The target is an ASCH domain-containing protein from Bacteria.

Target sequence: MVAYNFKKQFVPLIEAGLKRQTIRAPRKRHTKPGEAIQLYTGMRTRACRKLVNPDPICISVEPLLMNDELGIKLDDRWLSQNALETLAVADGFSDWESCSRFFETVHGLPFQGVLIKWEPQEDNQ

Starting nanobody, numbered straight along the chain: QVQLVESGGGLVQAGGSLRLSCAASGRTLSNYAMGWFRQAPGKERESVAAIVWKVGLTHYADSVKGRFTISRDNSKNTVYLQMNSLKPEDTAVYYCAALRLASSPTDPGYSYWGQGTQVTVSS

Computed backbone of the complex, before any changes:
Amino acid sequence: MVAYNFKKQFVPLIEAGLKRQTIRAPRKRHTKPGEAIQLYTGMRTRACRKLVNPDPICISVEPLLMNDELGIKLDDRWLSQNALETLAVADGFSDWESCSRFFETVHGLPFQGVLIKWEPQEDNQ
Amino acid sequence: QVQLVESGGGLVQAGGSLRLSCAASGRTLSNYAMGWFRQAPGKERESVAAIVWKVGLTHYADSVKGRFTISRDNSKNTVYLQMNSLKPEDTAVYYCAALRLASSPTDPGYSYWGQGTQVTVSS
């Protein structure tokens, strides 16, 4: 089971169910479709808490390339302008410009990583 | 600053309907998602429905899907929750929230909450 940490600004959107995806840099192991994932804020601190219970299920992990001039490439295709704006909002940003500026500041552009999506589990009691 | 005023709560029989309103003032909502949350006595606050103002993307809790509808009116800076087929389990204080969408890693912005409106569903 893989855990992901979120900055405080994204927490209300995750708790509201509006943000059900994250864009992450490459690492040794990301989640995979069908696997439960743990979503936290404040990991490795006294403020650590889980954001979604029960743990949601990963539904996709797609290779992603982000470029300030061309937008976002998922797998082998570049997104249209409308799809780009929709993805940015789904990731918790006001628009594509805000999203690209955030990633430029934090990671630099071009950025290569993955888009991870999840869905909540129903509490089947 | 954003001020949120909920209205439309009240007492209704099971199977009935209510429409909640949340009027926002203070600034435009284009950088916000608007949400409805509820808290019953002895329970934690839970998300009910939410809408991203700019694009109209919505989400609903499973317990209310098919019964509740969130919508917005741009001209009035108002979000609505239409609640149909109400059940006693829907009894709670309902809160409106304006949830800030991210725009910068150095400017987190603020989210705002209303004071709440009581909804009581009698059997």
């Amino acid at each position: 089971m893989v855990a992901y940490n979120f900055k405080k600004q994204f927490v209300p959107l995750i708790e509201a169910g509006l943000k059900r995806q994250t864009i992450r840099a490459p690492r040794k192991r990301h989640t995979k479709p069908g696997e439960a994932i743990q979503l936290y804020t404040g990991m490795r601190t006294r403020a650590c808490r889980k954001l979604v219970n029960p743990d949601p299920i990963c539904i996709s992990v797609e290779p992603l390339l982000m470029n300030d001039e061309l937008g976002i490439k998922l797998d082998d295709r570049w997104l249209s302008q409308n799809a780009l704006e929709t993805l940015a909002v789904a990731d918790g940003f006001s628009d594509w410009e805000s999203c690209s500026r955030f990633f430029e500041t934090v990671h630099g552009l071009p950025f290569q990583g993955v888009l991870i999506k999840w869905e909540p589990q129903e509490d089947n009691q | 600053q954003v001020q949120l005023v909920e209205s439309g709560g009240g007492l209704v029989q099971a199977g009935g309907s209510l429409r909640l309103s949340c009027a926002a003032s203070g600034r435009t909502l284009s950088n916000y998602a608007m949400g409805w949350f509820r808290q019953a006595p002895g329970k934690e606050r839970e998300s009910v429905a939410a809408i991203v103002w700019k694009v109209g993307l919505t989400h609903y809790a499973d317990s209310v899907k098919g019964r509740f509808t969130i919508s917005r009116d741009n001209s009035k800076n108002t979000v609505y929750l239409q609640m149909n087929s109400l059940k006693p389990e829907d009894t709670a204080v309902y809160y409106c929230a304006a949830l800030r969408l991210a725009s910068s890693p150095t400017d987190p912005g603020y989210s705002y909450w209303g004071q709440g409106t009581q909804v009581t569903v009698s059997s």

Every structure here is a computer model, and every verdict on binding is a prediction scored from those modelled interfaces, not a laboratory measurement.

We begin with V52Y/L101A, which scores below the starting design. Val52, in CDR2, touches target Leu18 and Val89; Tyr52 keeps Val89 and hydrogen-bonds to the backbone of Leu18. In CDR3, Leu101 reaches target Leu13, Gly92, Phe93 and Ser94, but Ala101 keeps only the last two. The smaller side chain probably leaves part of that greasy surface uncovered, though the two substitutions are not separated. The starting design stays the current lead.

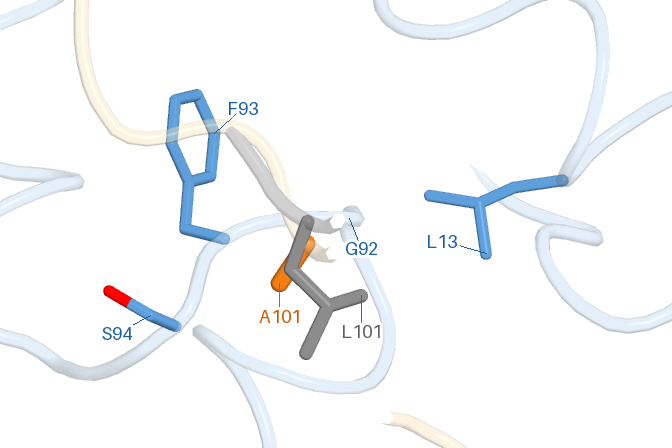
Close-up of L101A, with the old side chain in gray, the new one in orange, and target residues Leu13, Gly92, Phe93 and Ser94 in blue. The close-ups each come from a single predicted structure, whose polar contacts are dashed; the text counts only contacts that most of the models share.

The next variant changes four CDR3 residues, L99R/R100K/A102Q/P108K, and computed binding falls a long way. In the lead, Leu99 rests against target Pro12, while Ala102 touches Phe10 and Phe93 and pairs backbone to backbone with Gly92 and Ser94. The model finds no dependable placement for the variant, so its new contacts can't be read. One likely problem is putting charged Arg99 where an oily side chain met a proline.

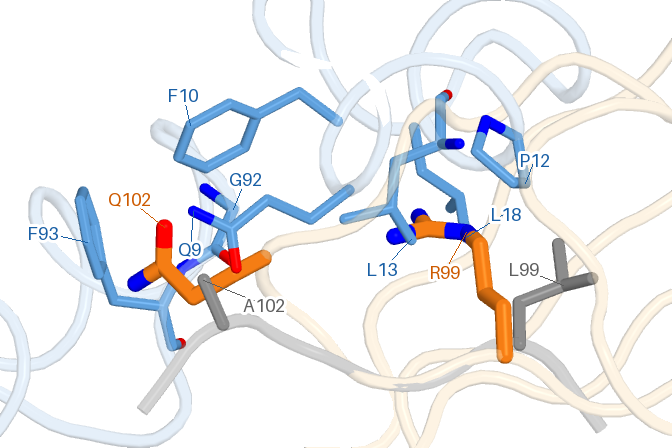
A102Q and L99R, laid onto the earlier design's pose, near target residues Gln9, Phe10, Pro12 and Phe93.

Now L99P/S103Y, also in CDR3. It underperforms the lead in silico by a wide margin, and again the modelled pose is unreliable. Leu99 had its contact with target Pro12, and Ser103 only grazed Ser94 and Ser98. Proline restricts the backbone and tyrosine is far bulkier than serine, so either may disturb the loop; the variant can't tell us which.

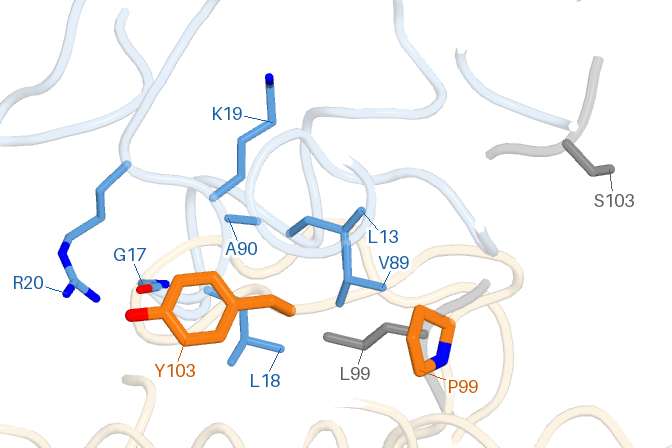
S103Y and L99P, laid onto the earlier design's pose, with target residues Leu13, Leu18, Arg20 and Val89 among those drawn.

With L99W/A102K, the variant is predicted to bind worse, even though it gains contacts. Trp99 touches target Ala16 as well as Pro12. Lys102 adds Gln9 and Phe102 to its neighbors, hydrogen-bonds to Gln9 and keeps the backbone pairing. Elsewhere, Asn31 loses its hydrogen bond to Ser94, and framework residues Phe37 and Ser47 lose contacts with Ala16. Perhaps the bulkier side chains gain locally at the expense of the rest of the interface.

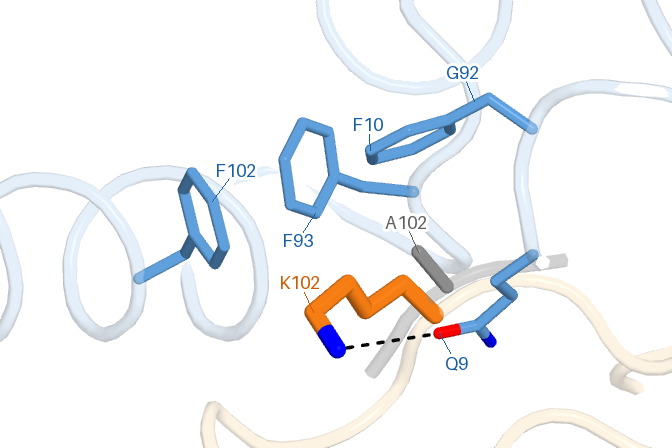
Close-up of A102K beside target residues Gln9, Phe10, Gly92, Phe93 and Phe102.

Next comes N31D/A102V, one substitution in CDR1 and one in CDR3. It scores above the lead. Asp31 keeps the hydrogen bond to target Ser94 that Asn31 made. Val102 holds on to Phe10, Phe93 and the backbone pairing, and adds contact with Gln9. Valine's extra nonpolar bulk plausibly suits this pocket better than alanine, but the pair was tested together. The current lead now carries Asp31 and Val102.

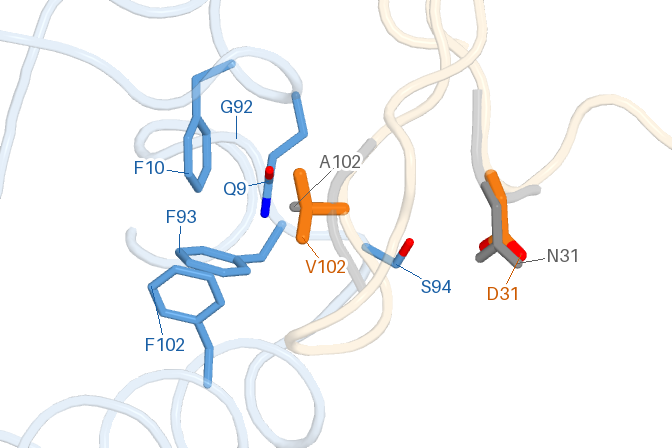
Close-up of A102V and N31D, with target residues Gln9, Phe10, Phe93 and Ser94 among those drawn.

What about S103T/S104D, two neighbors in CDR3? Computed binding is essentially unchanged. Thr103 keeps its backbone hydrogen bond to target Ser98 and adds one to Arg101. Asp104 lies only at the edge of Arg101, where Ser104 had lightly met Phe102. Opposite charges might have been expected to help, but the contact is slight. The lead stays.

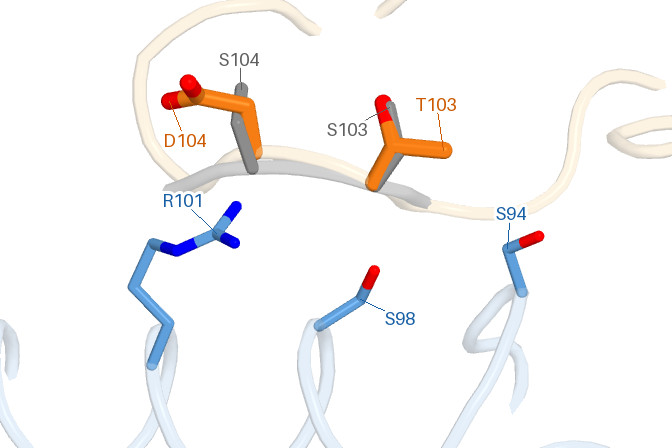
Close-up of S103T and S104D near target residues Ser94, Ser98 and Arg101.

The variant L99N/V102T/D107Y/P108T is computed to be strongly unfavorable. Before the change, Leu99 meets target Pro12, and Val102 sits among Gln9, Phe10 and Phe93; Asp107 and Pro108 merely brush Gln9. Afterward there is no trustworthy pose to compare. Asn99 and Thr102 both bring polarity to largely nonpolar contacts, a plausible part of the trouble, though four substitutions moved at once.

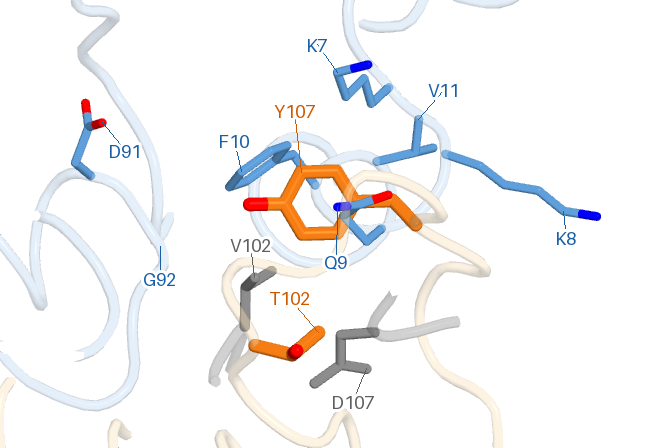
V102T and D107Y, laid onto the earlier design's pose, with target residues Lys8, Gln9, Phe10 and Gly92 among those drawn.

L99I/S111V changes two CDR3 residues facing the same proline, and it outperforms the lead in silico. Ile99 keeps target Pro12 and reaches Leu13. Val111 makes firm contact with Pro12, which Ser111 had hardly met. Leu101 loses Gly92 along the way. Two nonpolar side chains against a nonpolar patch look like a sensible match, with the credit shared. Ile99 and Val111 join the lead.

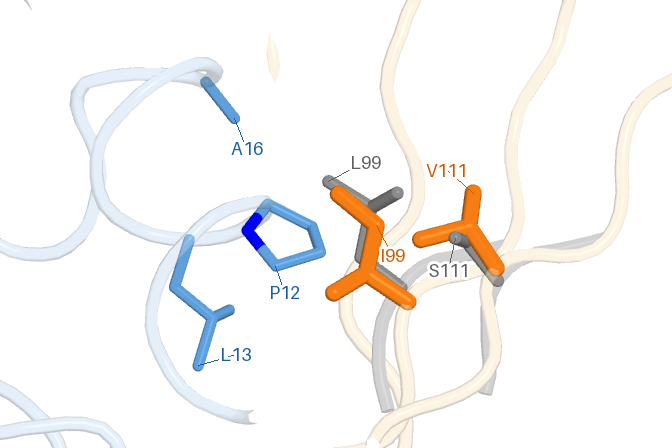
Close-up of L99I and S111V around target residues Pro12, Leu13 and Ala16.

Then V52A/V102A trims two valines to alanine, and the score hardly moves. Ala52 has only faint contact with target Leu18 and Val89. Ala102 gives up Gln9 and Phe102 but keeps Phe10, Phe93 and the backbone pairing. Meanwhile Val55, Leu57 and Leu101 each pick up a contact, which may offset the losses. It also cautions us against crediting Val102 too heavily for the earlier gain. The lead is unchanged.

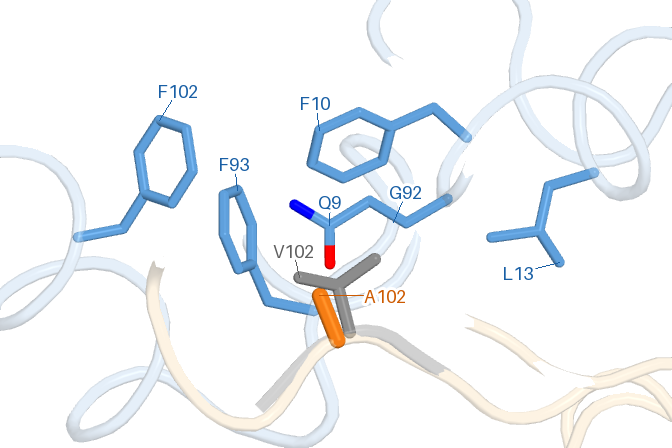
Close-up of V102A with target residues Gln9, Phe10, Leu13, Gly92, Phe93 and Phe102.

Consider I51L/V52W/L101V/S103Y, spread over CDR2 and CDR3. It is predicted to bind far worse. Trp52 still touches target Leu18 and Val89, and Tyr103 now properly meets Ser94. Val101 trades Leu13 for Phe93. Lys54 even gains a salt bridge with Asp95, yet Ser47 loses Ala16, and His59 loses Gly17 and Arg20. The bulk of tryptophan and tyrosine may be costly here, but the contacts don't fully explain so large a drop.

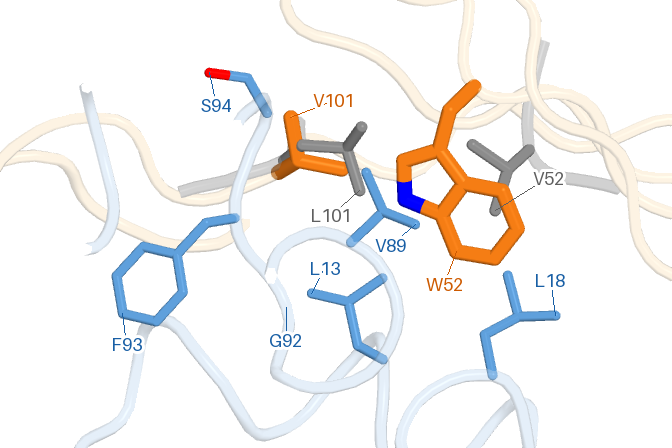
Close-up of L101V and V52W, with target residues Leu13, Leu18, Val89 and Phe93 among those drawn.

In I99F/L101G, one CDR3 side chain grows and another disappears. The variant scores below the lead. Phe99 touches target Pro12, Leu13, Ala16 and Leu18, more than Ile99 did. Gly101 retains only a backbone hydrogen bond to Ser94, losing the side chain that met Leu13. Tyr32 gains contacts with Leu13 and Val89, while Val52 loses Val89 and His59 loses Arg20. The larger ring probably doesn't make up for the missing leucine.

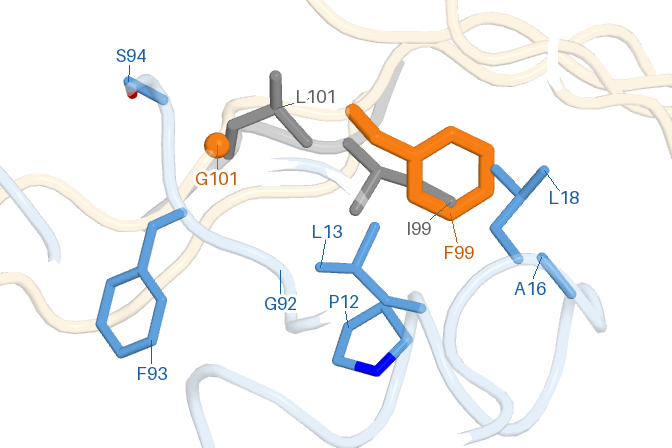
Close-up of I99F and L101G, with target residues Pro12, Leu13, Ala16 and Phe93 among those drawn.

V52W/K54H/L101N/P105E gives another large drop in computed binding, and the whole pose shifts. Trp52 keeps target Leu18 and Val89. His54 turns to Asp95, where Lys54 had bonded to the backbone of Ser94. Asn101 hydrogen-bonds to Ser94 but loses Leu13. Glu105 only skims Gln9, whereas Pro105 had touched Phe102 and Thr105. Replacing nonpolar side chains with polar ones at 101 and 105 is a likely contributor, not a proven one.

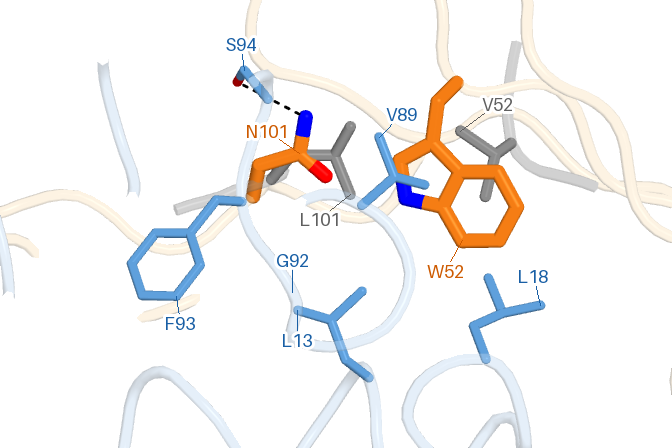
Close-up of L101N and V52W, with target residues Leu13, Leu18, Val89 and Ser94 among those drawn.

A quieter variant is D31N/R100I, and it scores level with the lead. Residue 31 lies at the fringe of target Ser94 both before and after, and residue 100 does the same beside Leu13. With so little contact at either position, a small effect is unsurprising. It also leaves no clear evidence that aspartate beats asparagine at 31.

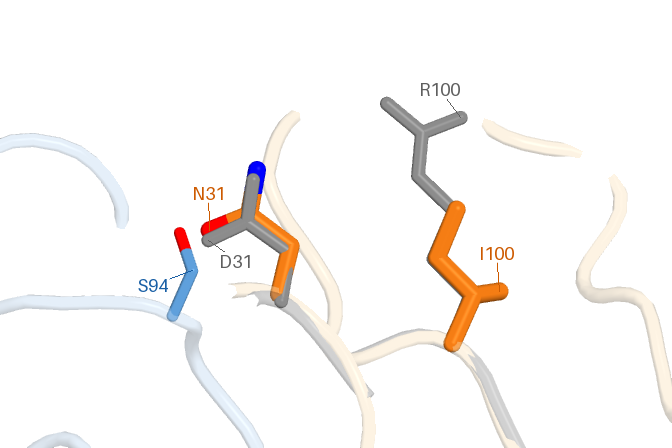
Close-up of D31N and R100I, with target residue Ser94 drawn.

M34L/V52M/V55I/G56D works mainly around CDR2, and it is predicted to bind better than the lead. Met52 keeps target Leu18 and Val89. Ile55 makes solid contact with Thr86, Val89 and Ala90, where Val55 had only brushed Val89. Residues 34 and 56 have no steady target contact before or after. Some framework contacts with Ala16 vanish, so the extra nonpolar reach in CDR2 may be what pays, although the four substitutions remain unseparated. All four enter the lead.

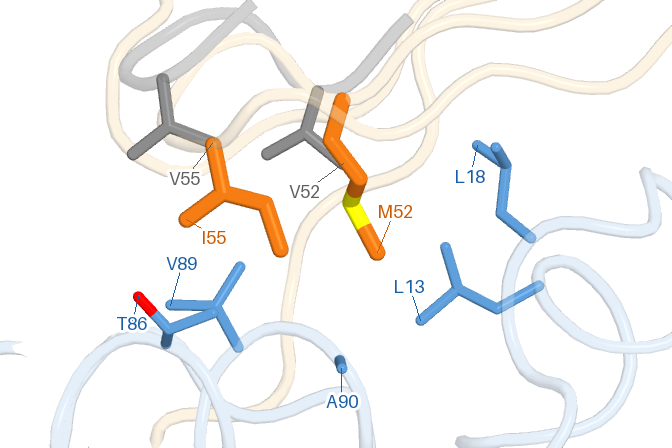
Close-up of V52M and V55I around target residues Leu13, Leu18, Thr86, Val89 and Ala90.

Back in CDR3, L101F/V102P/S103T/G109D falls far below the lead, with no pose worth reading in detail. Leu101 had spanned target Leu13, Gly92, Phe93 and Ser94, and Val102 had paired its backbone with Gly92 and Ser94. Proline lacks the backbone N-H of other residues, so Pro102 may well compromise that pairing.

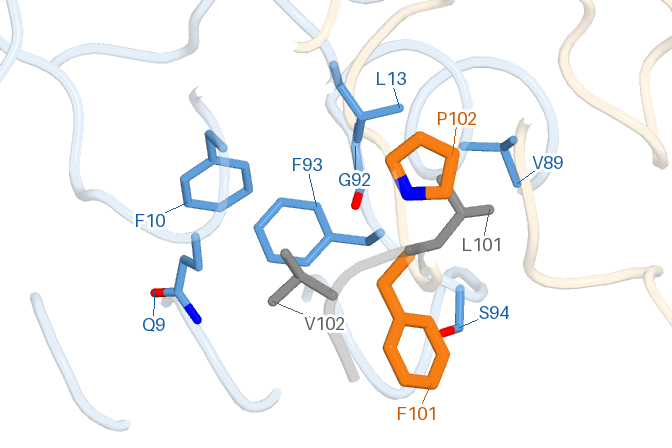
V102P and L101F, laid onto the earlier design's pose, with target residues Phe10, Leu13, Gly92 and Phe93 among those drawn.

M52W/I55Y/H59Y/T106Q is computed to be unfavorable. Trp52 holds target Leu18 and Val89. Tyr55 hydrogen-bonds to Glu85 but gives up Thr86 and Ala90, and Tyr59 swaps Gly17 for Leu18 and Arg20. Gln106 has no steady contact. Lys54 loses its bond to the Ser94 backbone, and Leu57 loses Leu18. Large aromatic side chains may crowd CDR2 out of its earlier fit.

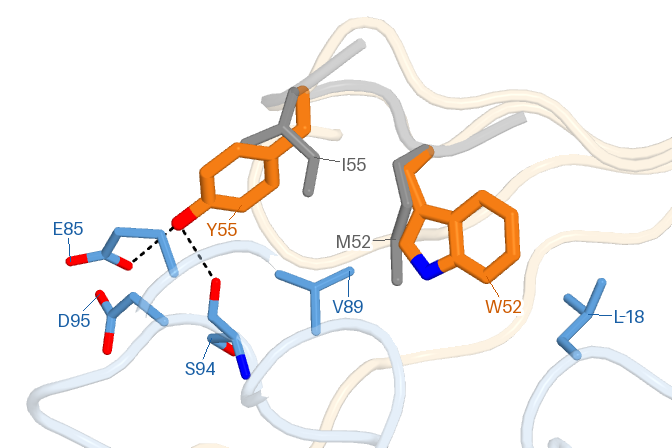
I55Y and M52W, with the old binder laid onto the new pose, near target residues Leu18, Glu85, Val89, Ser94 and Asp95.

In L57Y/L101K/S104Y/D107N, computed binding goes down sharply. Tyr57 exchanges target Leu18 for Ala90. Lys101 keeps Phe93 and Ser94 but loses Leu13 and Gly92. Tyr104 and Asn107 both lose backbone hydrogen bonds to Gln9, and Pro105 lets go of Phe102 and Thr105. A charged lysine is probably a poor stand-in for leucine at 101, but it isn't the only change.

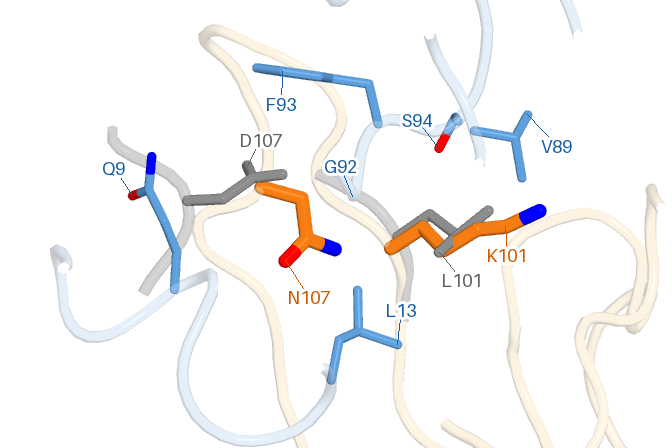
Close-up of L101K and D107N, with target residues Gln9, Leu13, Phe93 and Ser94 among those drawn.

So the overall best is the lead that came out of M34L/V52M/V55I/G56D, which also carries N31D/A102V and L99I/S111V. It is predicted to bind far better than the starting design.

Final nanobody: QVQLVESGGGLVQAGGSLRLSCAASGRTLSDYALGWFRQAPGKERESVAAIMWKIDLTHYADSVKGRFTISRDNSKNTVYLQMNSLKPEDTAVYYCAAIRLVSSPTDPGYVYWGQGTQVTVSS

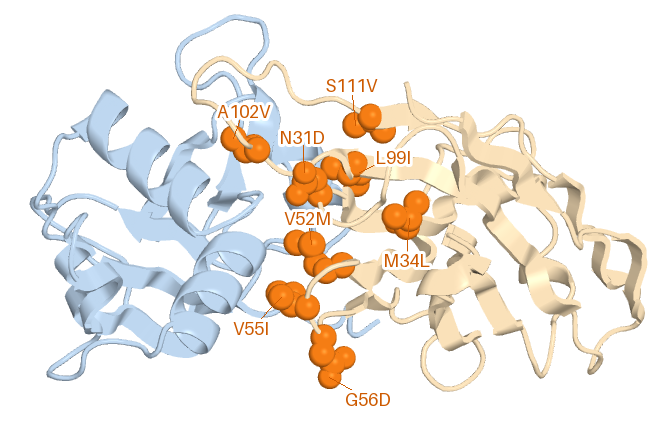
The whole final complex, with the target in pale blue, the binder in pale orange, and the side chains that differ from the start as orange spheres.

What does this target want from a binder? The predictions favor a nonpolar CDR3 set against its Pro12, Leu13 and Phe93 surface. At binder position 99, isoleucine is in the best design; arginine, asparagine, proline and the large aromatics all appear in losing variants. Position 101 favors leucine: alanine, valine, glycine, asparagine, phenylalanine and lysine each sit in a variant that scores lower, though always with company. At 102, a small nonpolar side chain and an intact backbone pairing with Gly92 and Ser94 seem to matter; valine and alanine both remain plausible. Val111 adds nonpolar contact with Pro12, and Pro105 is worth keeping near Phe102 and Thr105.

In CDR2, medium-sized nonpolar side chains look best, with Met52 and Ile55 covering Leu18, Thr86, Val89 and Ala90. Tryptophan at 52 keeps its contacts yet never appears in an improved variant. Lys54 is a sensible polar partner for the Ser94 backbone, with acidic Asp95 nearby. The things to avoid, then, are charge or polarity in the nonpolar core, proline at 99 or 102, and aromatic bulk that disturbs neighboring contacts. Because every variant combined substitutions, these are leanings to test one at a time, not settled rules.